Side-chain recognition between an antibody Fv and a phage head closure protein

The target, a phage head closure protein from Staphylococcus pettenkoferi: MAYHFNNRIEILDIIESDGPEAGMSYEKVVAKPWADIKTLKGSEYIQSDLEVNEEPIRFIIRYRKGITTQQTVRYDGKRYNIKSVANDNGRNHTLTLFATTSE

The starting antibody Fv: VH: QVQLQQPGAELVQPGTSVRLSCKASGYTFTKHDMHWVKQRPGQGLEWIGEIVPLNGKTNYNEKFKTKATLTVDKSSSTAYMQLSSLTSEDSAVYYCTRDSNSSPAGGYWGQGTLVTVSA VL: DIQMTQSPASLSASVGETVTITCRASGNIQDDFAWYQQKQGKSPQLLVYNADELADGVPSRFSGSESGTQYSLKINSLQPEDFGSYYCQHYDPDSWTFGSGTKLELK

Computed backbone of the complex, before any changes:
Amino acid sequence: MAYHFNNRIEILDIIESDGPEAGMSYEKVVAKPWADIKTLKGSEYIQSDLEVNEEPIRFIIRYRKGITTQQTVRYDGKRYNIKSVANDNGRNHTLTLFATTSE
Amino acid sequence: QVQLQQPGAELVQPGTSVRLSCKASGYTFTKHDMHWVKQRPGQGLEWIGEIVPLNGKTNYNEKFKTKATLTVDKSSSTAYMQLSSLTSEDSAVYYCTRDSNSSPAGGYWGQGTLVTVSA
Amino acid sequence: DIQMTQSPASLSASVGETVTITCRASGNIQDDFAWYQQKQGKSPQLLVYNADELADGVPSRFSGSESGTQYSLKINSLQPEDFGSYYCQHYDPDSWTFGSGTKLELK
């Protein structure tokens, strides 16, 4: 299946204070890759184990190093927490970012 | 409005150290990274390193790891770079620069400090 | 490590001409790439980030583009205030790499 990398997304690092200054953090834009975006429909929600208040999405981007589950995707004004990252057959061509939001 | 204030010039002697300052205003100092860039007269730009003011974490260009030390003072919203064991090769303009809001690139720049190491 | 090979080193052009400056990355940098302008005696200023997005306040006669590992800055209808030096940059989460620069001189 061909991908259509025609949506710009933002990859955000969460920068945290160290030590006893807990709770202080900010988001840093580290990349703005082009993505193909796949969302679940209502019937697909019922078949998944997602919480009713979570909206799942998949972001497919070209391979790049440094994508982790500690990062956030910002797209269309919403923030999505990356739950897993799949490297398509380990060939370093594309990554699938499985993400969710409760926003 | 974002501003990064640097002293205009420093005249220093070989073998000594100097500490350059970069005072930030117009934004929350602890919510952005600060970078330092060297430019020798008539030459290009050379990245020295970065510091994250929120937690003090640094990343250095390997070329500058023993030359430069980056620190911050959060209470005064000021970034510092100390250059040690000065030689004529250290004579340059040194810029501080903050990341842009939309990328890691340098979106805001100080006016630079001209360091002259007298022979 | 990624190296940035910038060309040409210098360029002379007349007002109203269109010029192109290029930068080749030694590997895939995924458009983590910027262009800067530095006028004589001034600080660098960001022109383009993410390979093709104009920074705020940059005139639309500037545009960035990419093909593979080659990145280009195009300046349409050159104005007198456009002369100076131009630098490309690759950025990744924990380092920056600048190209060697292009000096653009108005005839």

The site combines strand residues, including Arg8, Ile15, Tyr26 and the run from Lys28 to Ala31, with loop residues such as Met24, Lys32, Pro33 and Arg64. At the start, VH lies mainly against the region around Ile15, Tyr26 and Lys28, while VL presents acidic side chains to Arg8, Lys32 and Arg64.

Antibody residues are labelled VH or VL and numbered sequentially along each chain; unlabelled residues belong to the target. All structures and effects come from computed predictions, and none has been confirmed by experiment. Each mutant is compared with the reference, the best design up to that point.

(1) VH His32Leu replaces a CDR-H1 histidine that only grazes Tyr26. Predicted binding is much weaker. Leucine grazes the same tyrosine, so the contacts do not explain the loss. The histidine may help to support the shape of its loop.

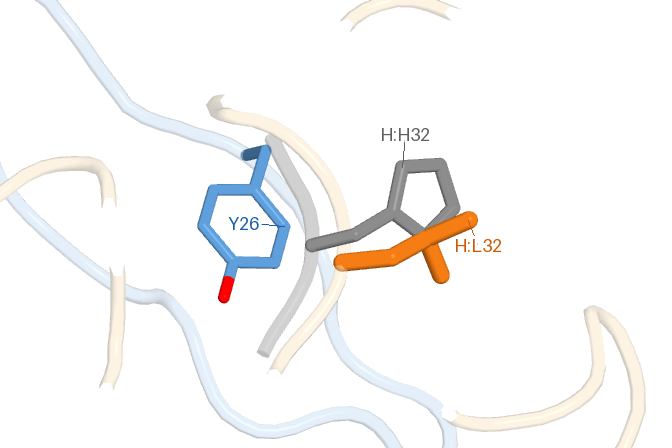
VH His32Leu beside Tyr26, with the old side chain gray, the new one orange and target residues blue. Dashes in these pictures mark polar contacts in a single prediction; some don't hold up in repeat predictions, and the text doesn't count them.

(2) VH Thr30Asn alters another CDR-H1 residue at the fringe of Tyr26. The score is essentially unchanged, and the reference stays. Asparagine is just as peripheral, and VH Leu54 loses its contact with Ser25 at no evident cost.

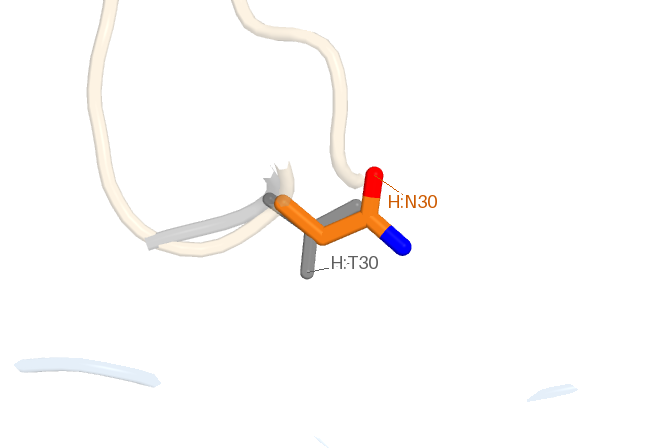
VH Thr30Asn, with no target residue close enough to be drawn.

(3) VH Ser103Phe puts an aromatic ring in CDR-H3, where serine makes marginal contact with Val29. The modelled interface deteriorates. Phenylalanine gains no real packing on the valine, so the loop probably has to accommodate a bulky hydrophobic group for nothing in return.

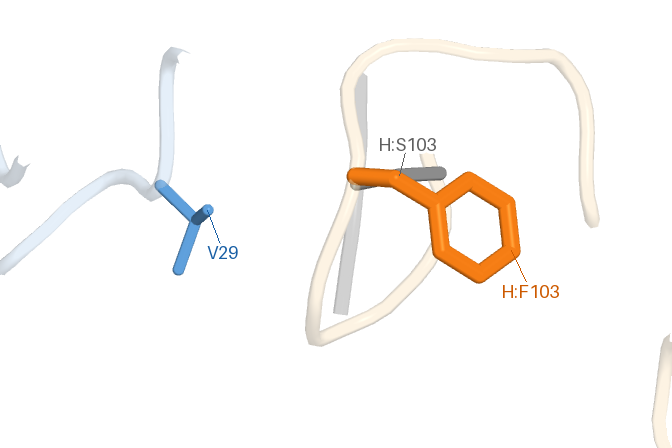
VH Ser103Phe and the target's Val29.

(4) VH Lys31Ser shortens a CDR-H1 side chain that rests against Tyr26. Predicted binding is about the same, and the lysine is retained. Serine also rests against the tyrosine, suggesting that this contact needs neither a long side chain nor a positive charge.

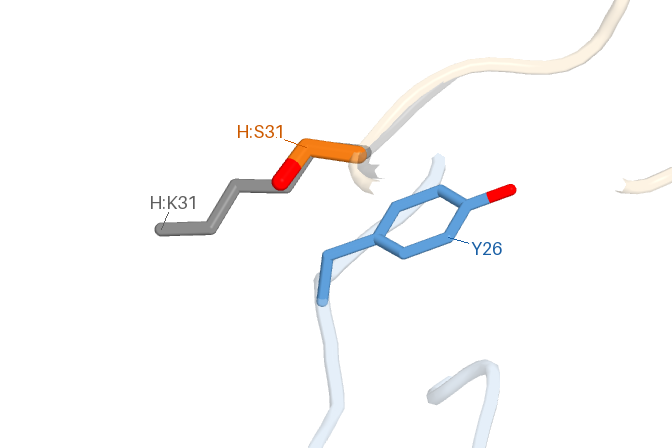
VH Lys31Ser and the target's Tyr26.

(5) VH Asp33Trp replaces a CDR-H1 aspartate that hydrogen-bonds to Tyr26 and both packs and forms a salt bridge with Lys28. The mutant is level with the reference by the score and is not adopted. Tryptophan also hydrogen-bonds to Tyr26 and lies against Ile15 and Lys28, while VH Asp99 takes over the salt bridge. The added packing and the substitute acid plausibly make up for the missing carboxylate.

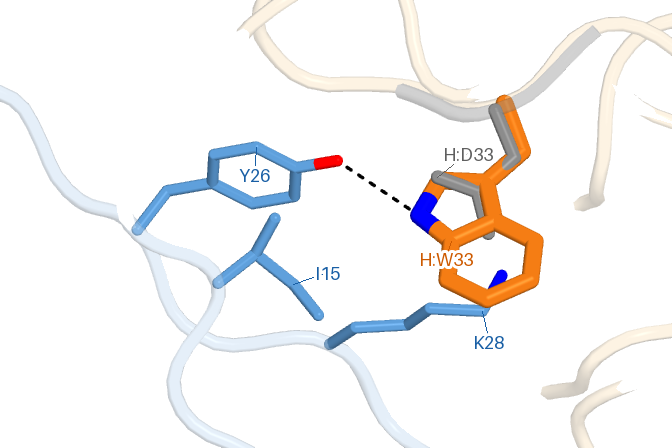
VH Asp33Trp with Ile15, Tyr26 and Lys28.

(6) VH Leu54His changes a CDR-H2 leucine nestled among Ile15, Glu16, Ser17, Met24, Ser25 and Tyr26. The predicted loss is large. The mutant cannot be placed reliably on the target, so no new contacts can be described. A flat, polar imidazole is probably a poor substitute for a branched aliphatic group against the nonpolar surfaces of Ile15, Met24 and Tyr26.

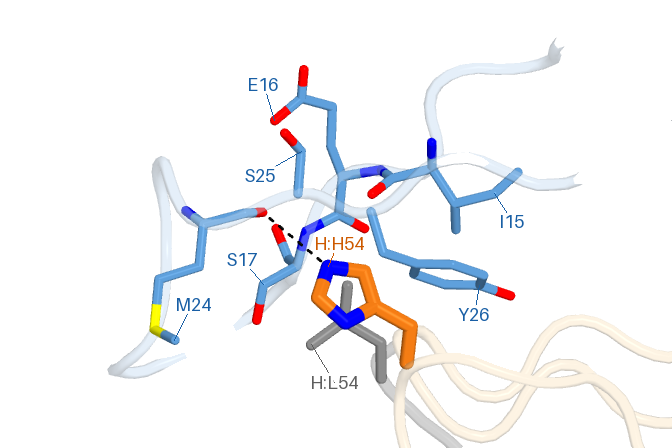
VH Leu54His with Ile15, Glu16, Ser17 and Met24 through Tyr26.

(7) VH Pro104Leu exchanges the CDR-H3 proline that sits against Val30. This mutant is inferior by the score. Leucine keeps the Val30 contact and reaches Lys28 as well, although VH Asn55 loses touch with Ser17. Proline restricts its backbone, and that restraint may be worth more than the extra reach.

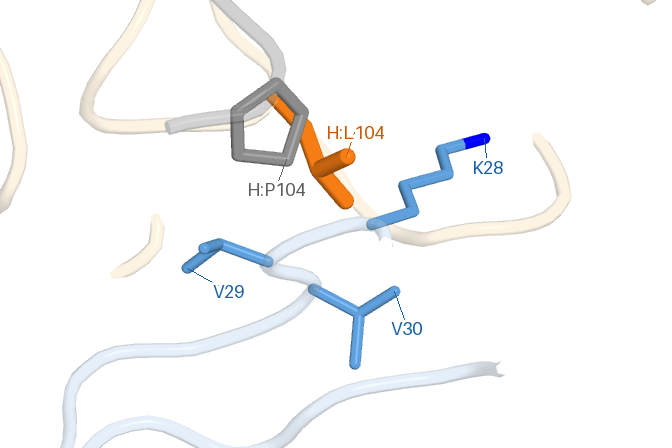
VH Pro104Leu with Lys28, Val29 and Val30.

(8) VL Asp31Glu adds one methylene to a CDR-L1 acid that has no persistent contact with the target. Predicted binding is stronger, and the mutant becomes the reference. Glutamate packs against Pro33 and Trp34. Nearby, VL Asn50 gains a backbone hydrogen bond with Arg8 and VL Glu53 packs against Lys32, while the contacts of VL Gln30 with Arg64 and VH Leu54 with Ser25 lapse. The longer side chain seems to reach the target while preserving a charge suited to this basic region.

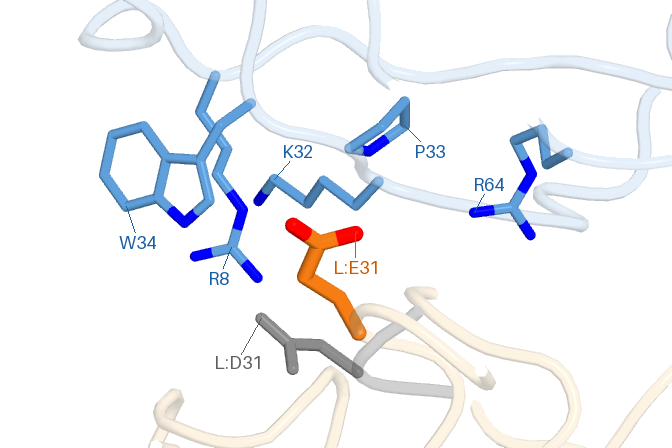
VL Asp31Glu with Arg8, Lys32, Pro33, Trp34 and Arg64.

(9) VL Glu31Ile substitutes a branched hydrocarbon for the glutamate now lying on Pro33 and Trp34. The result is a large predicted loss, with no dependable binding pose. Aspartate was tolerated here without steady contacts, so lost packing alone is an unlikely cause. More probably, the position needs a polar, acidic group near Arg8, Lys32 and Arg64, or cannot accept branching so close to the backbone.

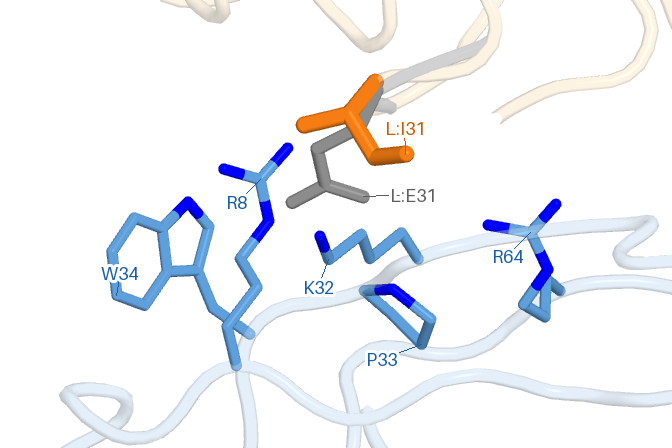
VL Glu31Ile laid onto the reference pose, with Arg8, Lys32, Pro33, Trp34 and Arg64.

(10) VL Asn50Trp enlarges a CDR-L2 residue that touches Lys32 and makes a backbone hydrogen bond with Arg8. The modelled interface improves, and the mutation is carried forward alongside VL Glu31. Tryptophan lies across Ala31 and Lys32, and the surrounding contacts shift. Lys28 gains a salt bridge with VH Glu50 and a backbone hydrogen bond with VL Pro93, and VH Leu54 regains Ser25. In exchange, VH Pro104 leaves Val30, VL Glu31 leaves Trp34, and VL Asp52 loses its salt bridge with Arg8. The broad indole probably covers the alanine and the aliphatic stem of the lysine better than a small amide can.

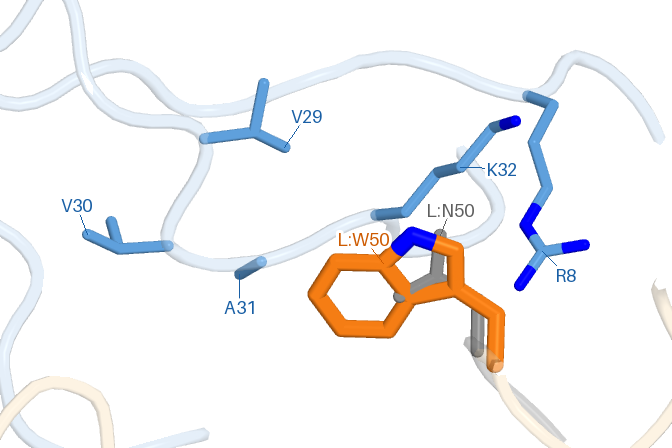
VL Asn50Trp with Arg8 and Val29 through Lys32.

(11) VL Trp50Asp puts a short acid in place of the ring that covers Ala31 and Lys32. Predicted binding is far weaker. Aspartate forms a salt bridge with Lys32, but VL Glu53 loses its own, so the lysine merely changes partners. The hydrogen bond between VL Pro93 and Lys28 also disappears. A new backbone hydrogen bond between VH Ser102 and Lys32 and the return of VH Pro104 to Val30 do not compensate. The likely costs are the lost nonpolar cover and the crowding of another negative charge beside VL Asp52 and VL Glu53.

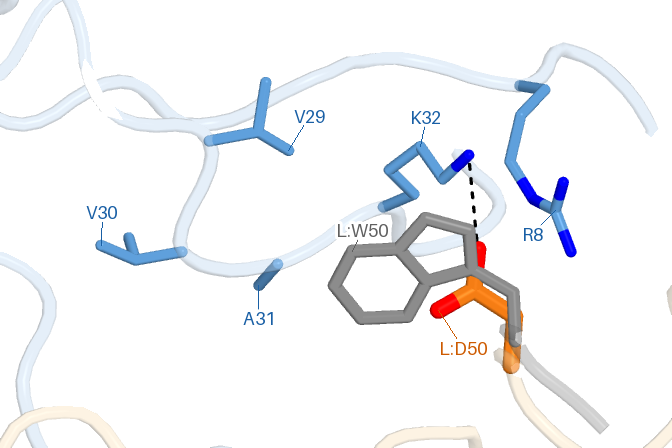
VL Trp50Asp with Arg8 and Val29 through Lys32.

(12) VL Asp32Leu removes the CDR-L1 carboxylate that forms a salt bridge with Arg64. The mutant is superior by the score and becomes the reference. Leucine packs against Ala31, VL Gln30 returns to Arg64, and VL Glu31 now lies along Lys32 and hydrogen-bonds to its backbone. Leucine probably extends the nonpolar patch that VL Trp50 forms over Ala31. The salt bridge may be dispensable because neighbouring polar residues can attend to the arginine.

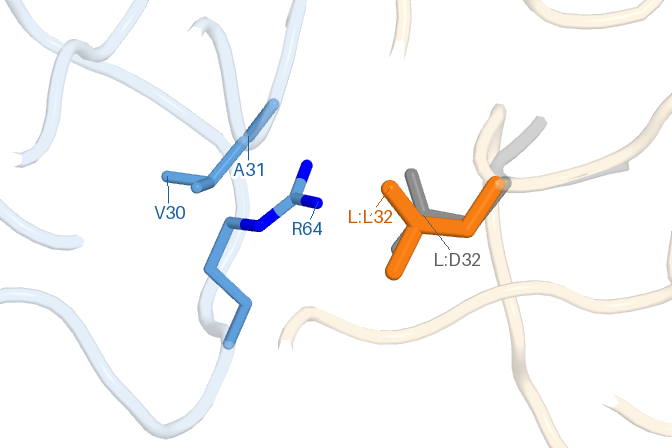
VL Asp32Leu with Val30, Ala31 and Arg64.

(13) VH Glu50Asp shortens a CDR-H2 acid that, in the current reference, only brushes Lys28. There is no appreciable predicted gain or loss, and glutamate stays. Aspartate makes no lasting target contact. The brush with Lys28 appears to matter little, perhaps because VH Asp33 already pairs with that lysine.

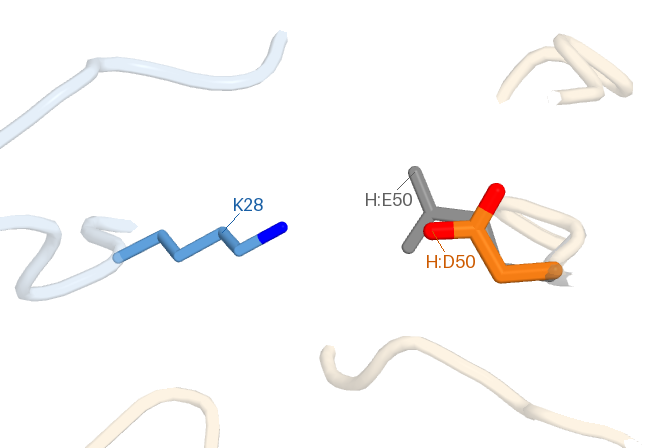
VH Glu50Asp and the target's Lys28.

(14) VL Trp50Asn restores the starting residue at a position where tryptophan now spans Val29, Val30, Ala31 and Lys32 and makes a backbone hydrogen bond with Arg8. The modelled interface deteriorates sharply, and the pose becomes uncertain. Asparagine was compatible with a defined pose earlier, when VL position 32 held aspartate. This suggests that the two positions are coupled: with leucine in place of that acid, the interface may depend more heavily on the indole's packing.

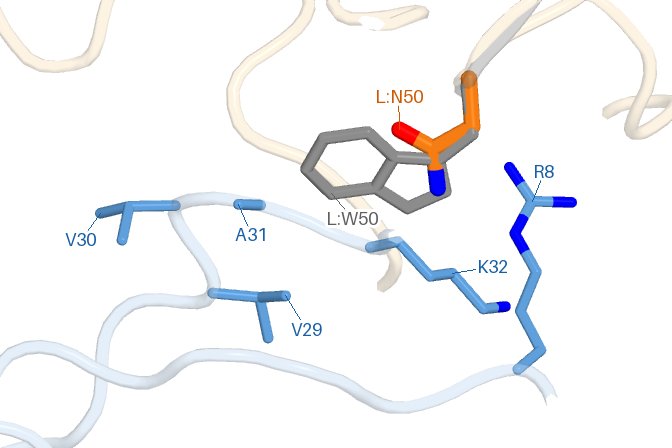
VL Trp50Asn laid onto the reference pose, with Arg8 and Val29 through Lys32.

(15) VH Thr30Gln lengthens the CDR-H1 residue at the edge of Tyr26. Predicted binding is much as before, and the reference stands. Glutamine skims Met24 and Tyr26, and the framework residue VH Lys74 forms a salt bridge with Glu21 without evident benefit. Like asparagine, glutamine seems too peripheral here to matter.

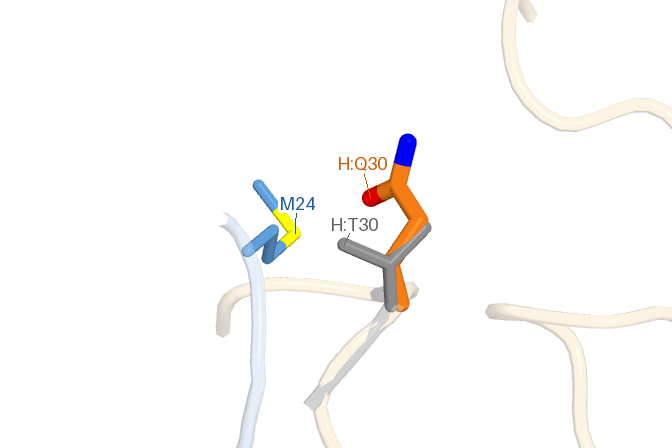
VH Thr30Gln and the target's Met24.

The best design is mutant 12, which carries VL Asp31Glu, VL Asp32Leu and VL Asn50Trp with an unchanged VH. It is far superior to the starting Fv by the score, and its interface is predicted with confidence.

Its sequence: VH: QVQLQQPGAELVQPGTSVRLSCKASGYTFTKHDMHWVKQRPGQGLEWIGEIVPLNGKTNYNEKFKTKATLTVDKSSSTAYMQLSSLTSEDSAVYYCTRDSNSSPAGGYWGQGTLVTVSA VL: DIQMTQSPASLSASVGETVTITCRASGNIQELFAWYQQKQGKSPQLLVYWADELADGVPSRFSGSESGTQYSLKINSLQPEDFGSYYCQHYDPDSWTFGSGTKLELK

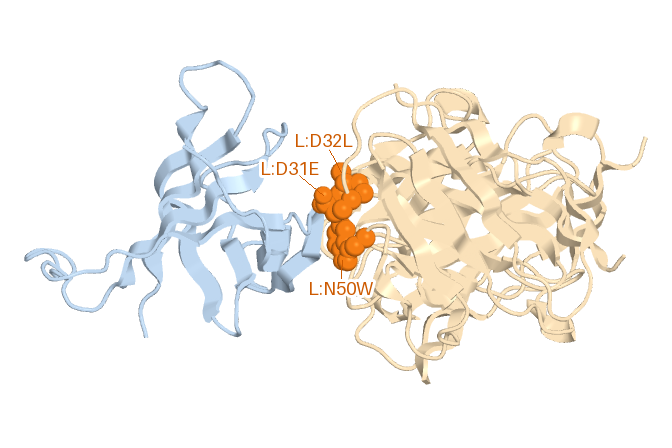
The final complex, with the target pale blue, the Fv pale orange and the side chains that differ from the start as orange spheres.

The predictions favor a binder that covers two largely nonpolar patches and supplies polar partners around them. One patch, formed by Ile15, Met24 and Tyr26, takes the aliphatic VH Leu54, with VH Asn55 hydrogen-bonding to the backbone of Glu16. The other, from Val29 to the stem of Lys32, takes a large aromatic at VL 50 and an aliphatic side chain at VL 32, supported by VH Pro104 and VL Pro93.

At the rim, the predictions favor the reach and charge of glutamate at VL 31, which in the final model hydrogen-bonds to the backbone of Lys32 and forms a salt bridge with Arg64. VL Gln30 hydrogen-bonds to Arg64 and the backbone of Tyr63, while VL Asp52 and VL Glu53 between them pair with Arg8 and Lys32. VH Asp33 engages Tyr26 and Lys28, although tryptophan serves about as well. VH positions 30, 31 and 50 tolerate the polar substitutions tried.

The predictions disfavor histidine at VH 54, isoleucine at VL 31 and small polar residues at VL 50, even one that forms a salt bridge. They also argue against leucine in place of VH His32 or VH Pro104, and against phenylalanine at VH 103. On this target, added hydrophobic bulk is predicted to help chiefly where it lies directly over the strand around Ala31.